Antibody substitutions against a Pseudomonas rhodanese-like domain

A surface that places acidic and basic side chains close together is a difficult chemical problem for a binder, because a charge that pairs with one residue may repel its neighbour. The site studied here, on a rhodanese-like domain-containing protein from an unclassified Pseudomonas, mixes aspartates with arginines and lysines, alongside an exposed histidine and tryptophan. All structures and binding outcomes below are model predictions, and experiments might disagree with them.

Target sequence: MTALWSETALQLIDVRDGHDHLTLSLGGINIPWRELPQRLAETVAGVETVVYCKSGIRSLKALRAISTAVGERRCRSLTGGLDAYVAAGCQERLRRAEVGQ

Starting antibody Fv: VH: QVQLQQSGPELEKPGASVKISCKASGYTFTSSYMNWVKQSHGKSLEWIGLIYPGNGRTSYNQKFRGKATLTVDKSSSTAYMDLLSLTSEDSAVYFCARSESSESPLAYWGSGTPVTVSS VL: DIELTQSPAIMSASPGEKVTMTCSASSSVLLIHWYQQKSGTSPKRWIYDDSKLASGVPGRFSGSGSGNSYSLTISSVEAEDDATYYCQQTDDSPRTFGSGTKVEIK

Backbone model:
């Protein structure tokens, strides 16, 4: 939640399946959590990084499971995930694939 | 009150095709994933694939590519699965099941459609 | 594919006994879901996200585990718990289920 108030110096990584990313997301790059250790080159080093999922449970577990691979990178998990962002009424980062688009 | 009403039992010959339906009610059909699951008699469950009715996108278990095709009719809130080129190994009960996301558990299940393929 | 191995395949229990069944994953997963299926019926979501009980599930059920080892425990079995229990992972494609643990209440 609070990480999203810091707009331009922040890198978002959606660690969910790509189908969910295309349906509704907070933007950023979509890298399913299992692939992230091998795909770190697609991310920007030295920038504060927030990983997120639907509820925050998977992204927190994912960050802990891959902590060795991410090393000294500044990575956090978004507390409450996409669900909490939507519940708070925030809209600025929402990316949505609508019915009939 | 979410309900998934599946079409009735099918008896087919090898080489035939069958189309199974799953009519959804009690929720917004286009905003959840519809999954399909095979249960062979006396065996474990196999995930066949899913479809998101809102955009028609599918994901298949590689084992079922070329065997199963998932479609939807948004106007009737009905999901379909076509099984092609039936063999006796396709004899099973087939379930539709709703999940909120592609990584979510299968929260609501249909009653199942038995398919029997006899020689 | 992530293979889920459930153990034991079949177990018997008397009312009031504690039972524990396991689900082992061939690769680490973040979450495991559990389904209950009674003979002739559809599976029901039972425990999800490792330890959350679905609506209407009795409190005698619990789930735990992490990584590649998960378990479902019934603290004091009742006759209505006679069913087959399946674990599932949804971390990776294809989604996979365990082979099931059949619990028979005498």
């Amino acid at each position: 939640m609070t990480a999203l108030w810091s707009e331009t110096a922040l890198q978002l990584i959606d660690v969910r399946d790509g189908h969910d990313h295309l349906t509704l997301s907070l933007g950023g790059i979509n890298i399913p959590w299992r692939e992230l250790p091998q795909r770190l080159a697609e991310t920007v080093a030295g920038v504060e990084t927030v990983v997120y999922c639907k509820s925050g449970i998977r992204s927190l577990k994912a960050l802990r499971a891959i902590s060795t691979a991410v090393g000294e990178r500044r990575c956090r998990s978004l507390t409450g995930g996409l669900d909490a962002y939507v519940a708070a009424g925030c809209q600025e980062r929402l990316r949505r694939a609508e019915v009939g688009q | 009150q979410v309900q998934l009403q599946q079409s009735g039992p099918e008896l087919e010959k090898p080489g035939a095709s069958v189309k199974i339906s799953c009519k959804a009610s009690g929720y917004t059909f286009t905003s959840s994933y519809m999954n399909w699951v095979k249960q062979s008699h006396g065996k474990s469950l196999e995930w066949i694939g899913l479809i998101y009715p809102g955009n028609g996108r599918t994901s298949y278990n590689q084992k079922f590519r070329g065997k199963a095709t998932l479609t939807v009719d948004k106007s009737s809130s009905t999901a379909y699965m076509d099984l092609l080129s039936l063999t006796s190994e396709d004899s099973a009960v087939y379930f539709c099941a709703r999940s909120e996301s592609s990584e979510s558990p299968l929260a609501y299940w249909g009653s199942g459609t038995p398919v029997t393929v006899s020689s | 594919d992530i293979e889920l191995t459930q153990s034991p395949a079949i177990m018997s229990a008397s009312p009031g006994e504690k039972v524990t069944m396991t689900c082992s994953a061939s690769s680490s997963v973040l979450l495991i879901h559990w389904y209950q299926q009674k003979s002739g019926t559809s599976p029901k979501r039972w425990i999800y996200d490792d330890s959350k009980l679905a609506s209407g599930v009795p409190g005698r059920f619990s789930g735990s585990g992490s990584g590649n080892s998960y378990s479902l425990t019934i603290s004091s079995v009742e006759a209505e718990d006679d069913a087959t229990y399946y674990c599932q992972q949804t971390d990776d494609s294809p989604r996979t289920f365990g082979s099931g643990t059949k619990v028979e209440i005498k």

Heavy- and light-chain residues carry the prefixes H: and L:, while target residues have none. Numbering runs sequentially along each chain. Each candidate is built on and compared with the best design so far, initially the starting Fv.

(1) H:Y52S replaces a CDR-H2 tyrosine that packs against T23. Predicted binding is essentially unchanged. The serine only grazes T23, and H:S59 loses its packing on H19, so these contacts appear to contribute little. The tyrosine stays.

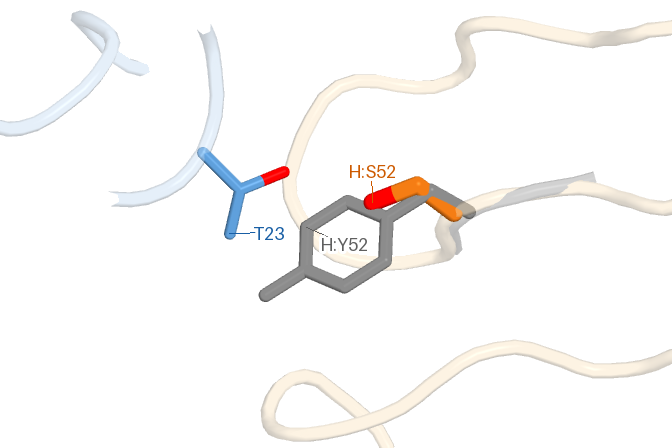
H:Y52S beside T23, with the old side chain in gray, the new one in orange and target residues in blue. Only one of the repeated predictions is pictured each time, with dashes for its possible hydrogen bonds; the text goes by what most predictions agree on, which may be fewer bonds.

(2) H:S102Y alters a CDR-H3 serine that hydrogen-bonds to D20 through both side chain and backbone. The candidate performs about equally in silico and is not kept. Tyrosine retains the backbone bond and packs on D17 and H19. That gain may be offset by losing the side-chain bond and the salt bridges from L:D92 to R34 and L:R95 to D17.

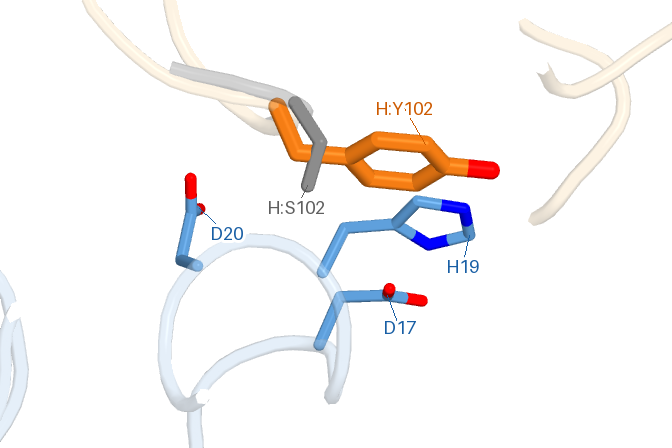
H:S102Y with D17, H19 and D20.

(3) H:Y52F+H:S101H+H:S104T changes the tyrosine on T23 and two CDR-H3 serines, both lightly touching K54, with H:S101 also near D20. Predicted binding is weaker. The complex cannot be modelled reliably, and no single substitution can be blamed.

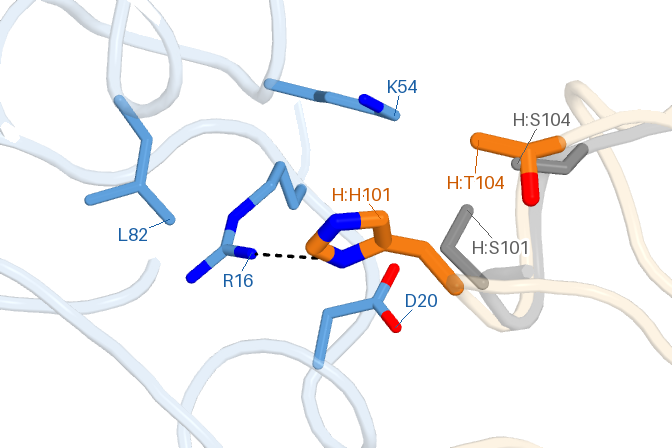
H:S101H and H:S104T with R16, D20, K54 and L82.

(4) L:K52I removes a CDR-L2 lysine that just reaches I57. In silico, the result is a tie, and the lysine stays. Isoleucine finds no lasting contact, suggesting a peripheral position. The salt bridge from L:D92 to R34 also disappears without evident cost.

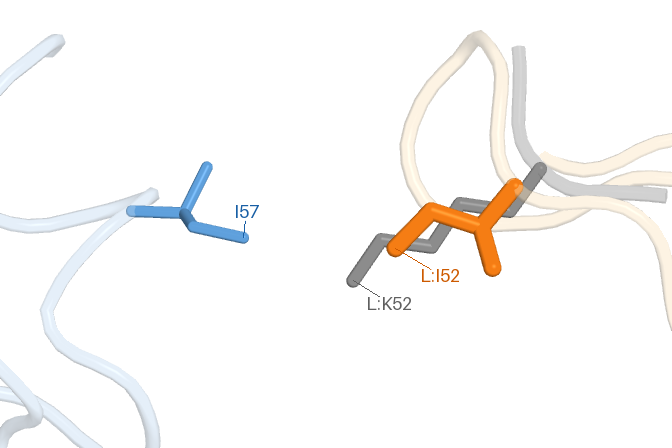
L:K52I near I57.

(5) L:D91S replaces the CDR-L3 aspartate that forms a salt bridge with R58. This candidate underperforms in silico. Its binding geometry is uncertain, but a plausible cause is that R58 loses an acidic partner and nothing compensates.

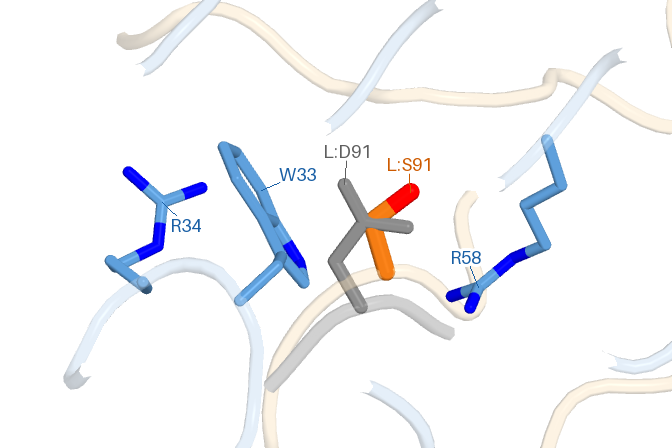
L:D91S with W33, R34 and R58.

(6) H:S102E+L:S28W+L:K52Y changes the serine bonded to D20, a CDR-L1 serine whose backbone bonds to R34, and the lysine near I57. Predicted binding holds level, and none is adopted. The glutamate packs along G18, H19 and D20 and bonds to the H19 backbone, but brings its charge close to D20, while H:Y33 loses its hold on H19. These effects may cancel. The light-chain replacements simply reproduce the earlier contacts.

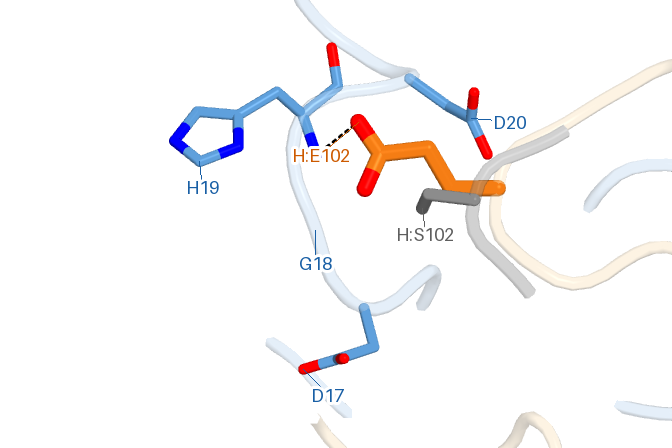
H:S102E with D17, G18, H19 and D20.

(7) H:S101N enlarges the serine at the edge of D20 and K54. Predicted binding is weaker, and no dependable arrangement emerges. The serine's faint contacts do not explain the loss, although a neutral amide may add bulk without pairing with the nearby charges.

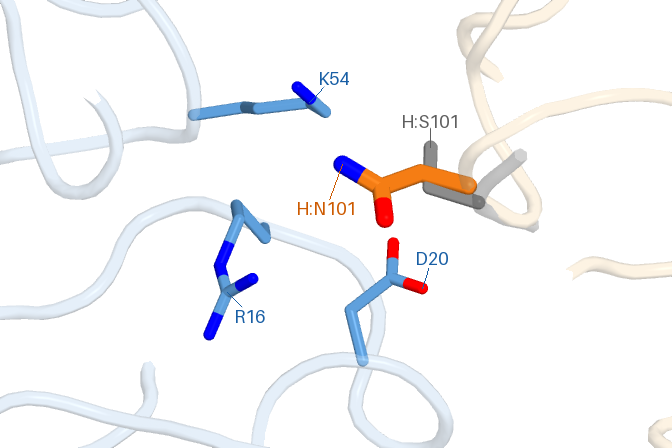
H:S101N with R16, D20 and K54.

(8) H:Y33L+L:S28L+L:D91V replaces a CDR-H1 tyrosine that packs on H19 and hydrogen-bonds to the H19 backbone, D20 and T23, together with the serine bonded to R34 and the aspartate paired with R58. The candidate underperforms by a wide margin in silico, leaving the complex poorly defined. Aliphatic side chains cannot supply the tyrosine's hydrogen bonds or the salt bridge, though the individual costs are unresolved.

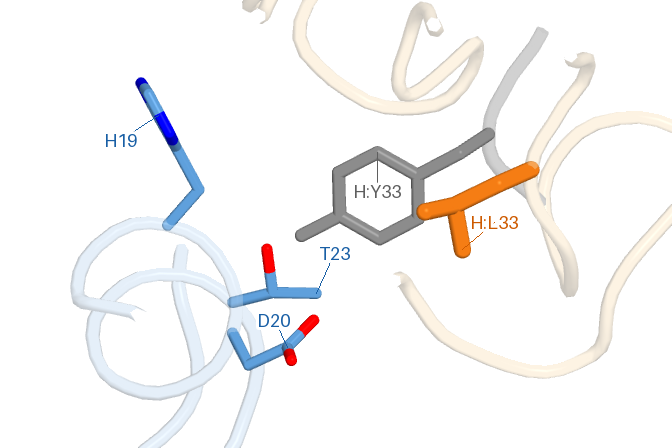
H:Y33L with H19, D20 and T23.

(9) H:S102W puts an indole in place of the serine bonded to D20. Predicted binding is weaker, with no trustworthy placement of the antibody. Since tyrosine is tolerated here, the larger fused ring may exceed the available room.

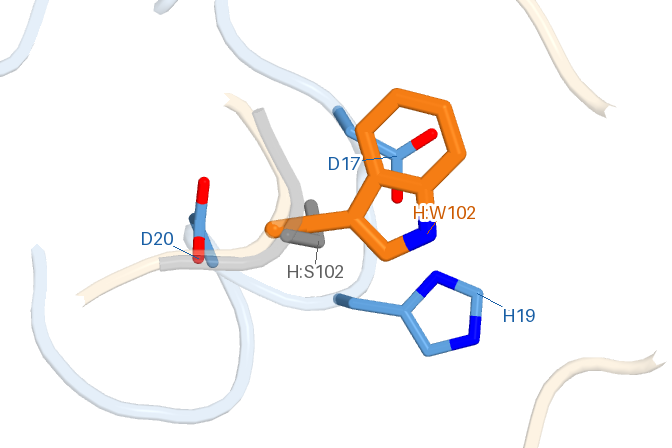
H:S102W with D17, H19 and D20.

(10) L:R95N removes the CDR-L3 arginine that pairs with D17. In silico it underperforms, and its contacts cannot be assigned. A short, neutral asparagine probably cannot replace arginine's reach and charge, although candidate 2 shows that this bridge can lapse without a net loss.

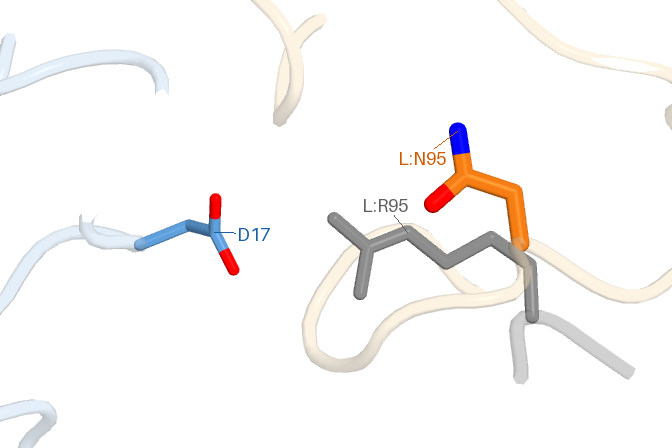
L:R95N near D17.

(11) L:L30F changes a CDR-L1 leucine that lies against W33, R58, K61 and A62 and bonds to K61 through its backbone. Predicted binding is much weaker. The model settles on no clear complex, possibly because a rigid ring does not fit this enclosed spot.

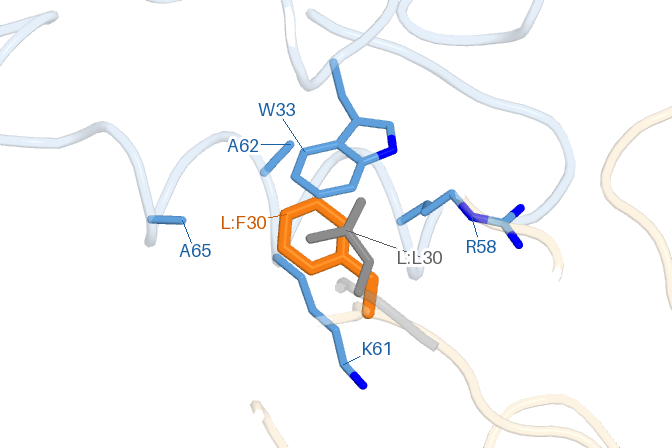
L:L30F with W33, R58, K61, A62 and A65.

(12) H:S102T adds a methyl group to the serine bonded to D20. The candidate outperforms in silico and becomes the best design so far. Threonine keeps both the side-chain and backbone bonds and adds packing on D17 and D20. Elsewhere, L:D91 takes over from L:D92 in pairing with R34, and H:E103 stops packing on D17. The likely advantage is a closer fit that preserves the hydroxyl, which tyrosine, glutamate and tryptophan cannot place at the same spot.

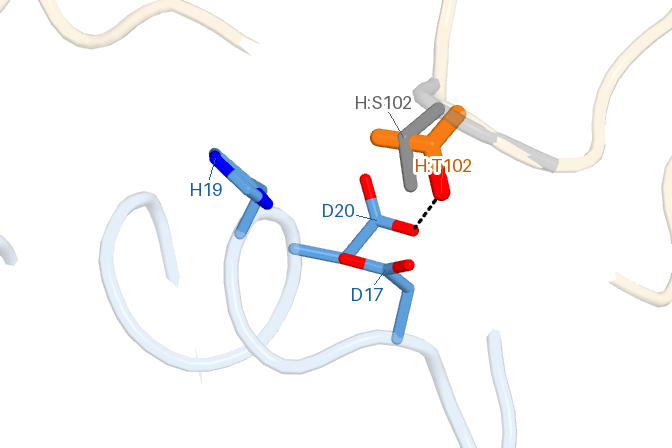
H:S102T with D17, H19 and D20.

(13) H:S59N+L:S27D+L:D91Y alters a serine packed on H19, a serine grazing R34, and the aspartate now bridging R34 and R58. Predicted binding is far weaker, and the docking is unreliable. Exchanging that acid for a bulky ring is a reasonable suspect, but it is not tested alone.

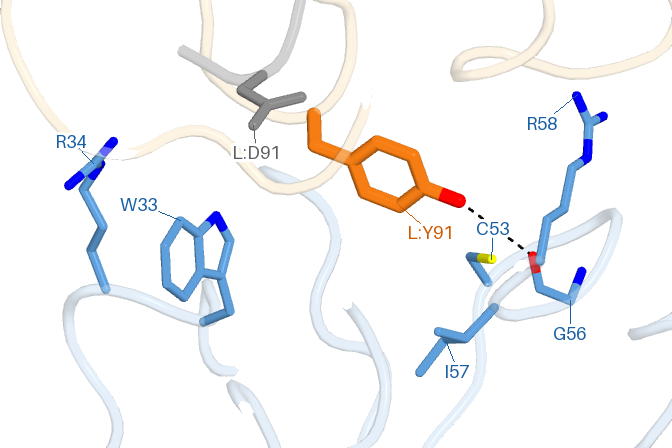
L:D91Y with W33, R34, I57 and R58.

(14) H:R57T+H:S59Y+L:R95Q changes the residues that pack on L22, pack on H19 and pair with D17, respectively. This combination underperforms severely in silico and yields no credible complex. Losing L:R95 may contribute, as in candidate 10, but the CDR-H2 substitutions could matter too.

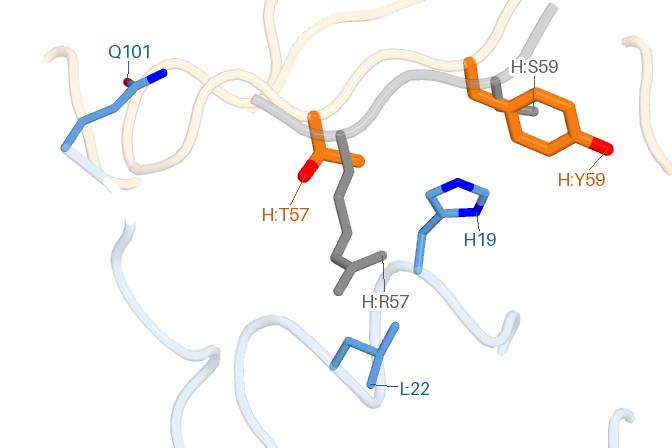
H:S59Y and H:R57T with H19, L22 and Q101.

(15) H:R57Y+H:S101E+L:D91S replaces the arginine on L22, the serine now packed on K54, and the aspartate bridging R34 and R58. Predicted binding is stronger, and all three substitutions are carried forward. H:E101 forms salt bridges with R16 and R58 and packs on K54 and D20, despite sharing the latter's charge. L:S91 packs on W33 and bonds to it through the backbone. H:Y57 and H:Y52 pack on H19, which gains hydrogen bonds from H:Y33 and H:N55 as some backbone-mediated bonds nearby are lost. Because L:D91S alone underperforms in candidate 5, the glutamate plausibly compensates by giving R58 another acidic partner, though no substitution's share is isolated.

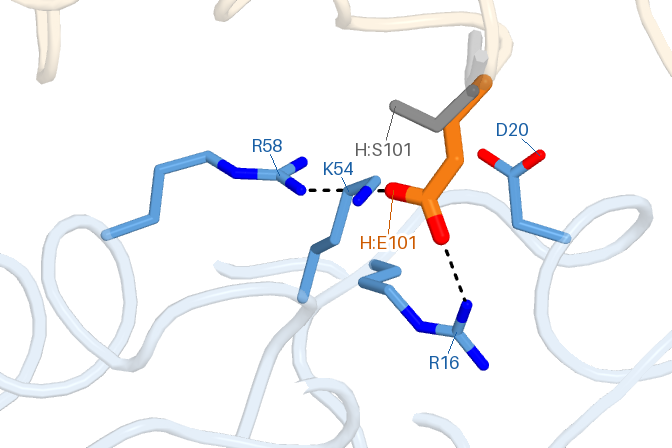
H:S101E with R16, D20, K54 and R58.

(16) H:E101S+H:T102G+H:E103D changes the glutamate paired with R16 and R58, the threonine bonded to D20, and a second glutamate that pairs with R58 close to D17. Predicted binding is much weaker, with the interface unresolved. Shortening all three side chains probably withdraws their polar groups from the target, and glycine may also loosen the loop.

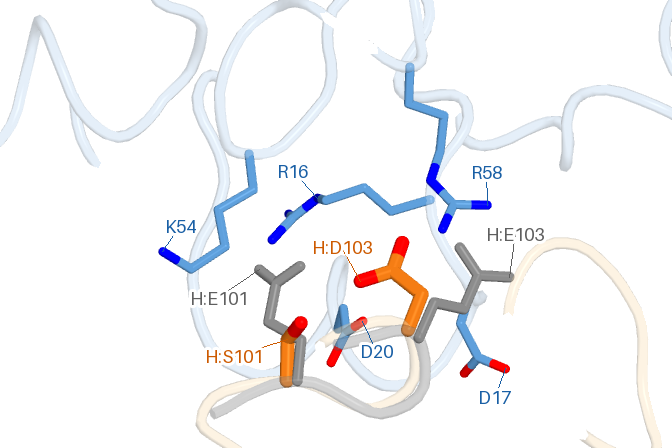
H:E103D and H:E101S with R16, D17, D20, K54 and R58.

(17) L:L30T places a smaller, polar residue where leucine meets W33, R58, K61 and A62. It outperforms the best design so far in silico and is kept. Threonine retains the W33 packing and the backbone bond to K61. H:E103 now packs on R58 and also bridges R34, and L:L31 packs on I57, while L:S28 and L:D92 release R34 and L:S91 loses its bond to W33. Together with the phenylalanine result, this suggests that less bulk lets neighbouring residues settle more favourably.

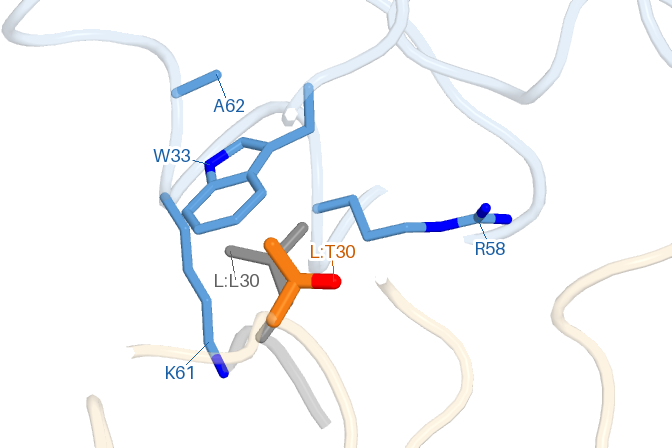
L:L30T with W33, R58, K61 and A62.

Candidate 17 is the best design overall. It carries H:R57Y+H:S101E+H:S102T+L:L30T+L:D91S, its interface is modelled with confidence, and its predicted binding is far stronger than that of the starting Fv.

Final sequence: VH: QVQLQQSGPELEKPGASVKISCKASGYTFTSSYMNWVKQSHGKSLEWIGLIYPGNGYTSYNQKFRGKATLTVDKSSSTAYMDLLSLTSEDSAVYFCARSEETESPLAYWGSGTPVTVSS VL: DIELTQSPAIMSASPGEKVTMTCSASSSVTLIHWYQQKSGTSPKRWIYDDSKLASGVPGRFSGSGSGNSYSLTISSVEAEDDATYYCQQTSDSPRTFGSGTKVEIK

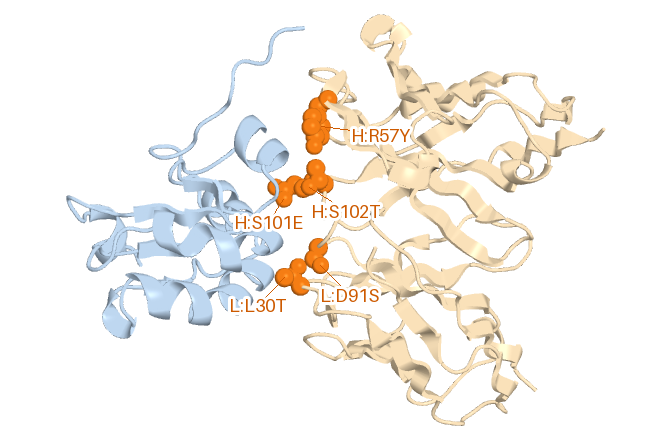
The final complex, with the target in pale blue, the binder in pale orange and side chains that differ from the start as orange spheres.

For this target, the predictions favour an acidic CDR-H3 facing the basic residues: H:E100 at K54, H:E101 at R16 and R58, and H:E103 at R34 and R58, with L:D50 pairing with K61. Nearby D17 and D20 appear to tolerate these glutamates, perhaps because each has a basic partner. At H:102, a small hydroxyl-bearing residue suits D20, and threonine does best. H19 is held by tyrosines at H:33, H:52 and H:57 and a hydrogen bond from H:N55, although the H:52 ring is dispensable in the starting design. Near W33, a compact threonine is favoured at L:30, with L:L31 covering I57 and R58.

The predictions disfavour phenylalanine at L:30, tryptophan at H:102, asparagine at H:101, and trimming the central CDR-H3 side chains together. Removing the L:91 acid is favoured only in the combination that supplies another to R58. L:R95 is best retained on the available evidence, though in the final model it no longer pairs with D17 and lies near the like-charged R34.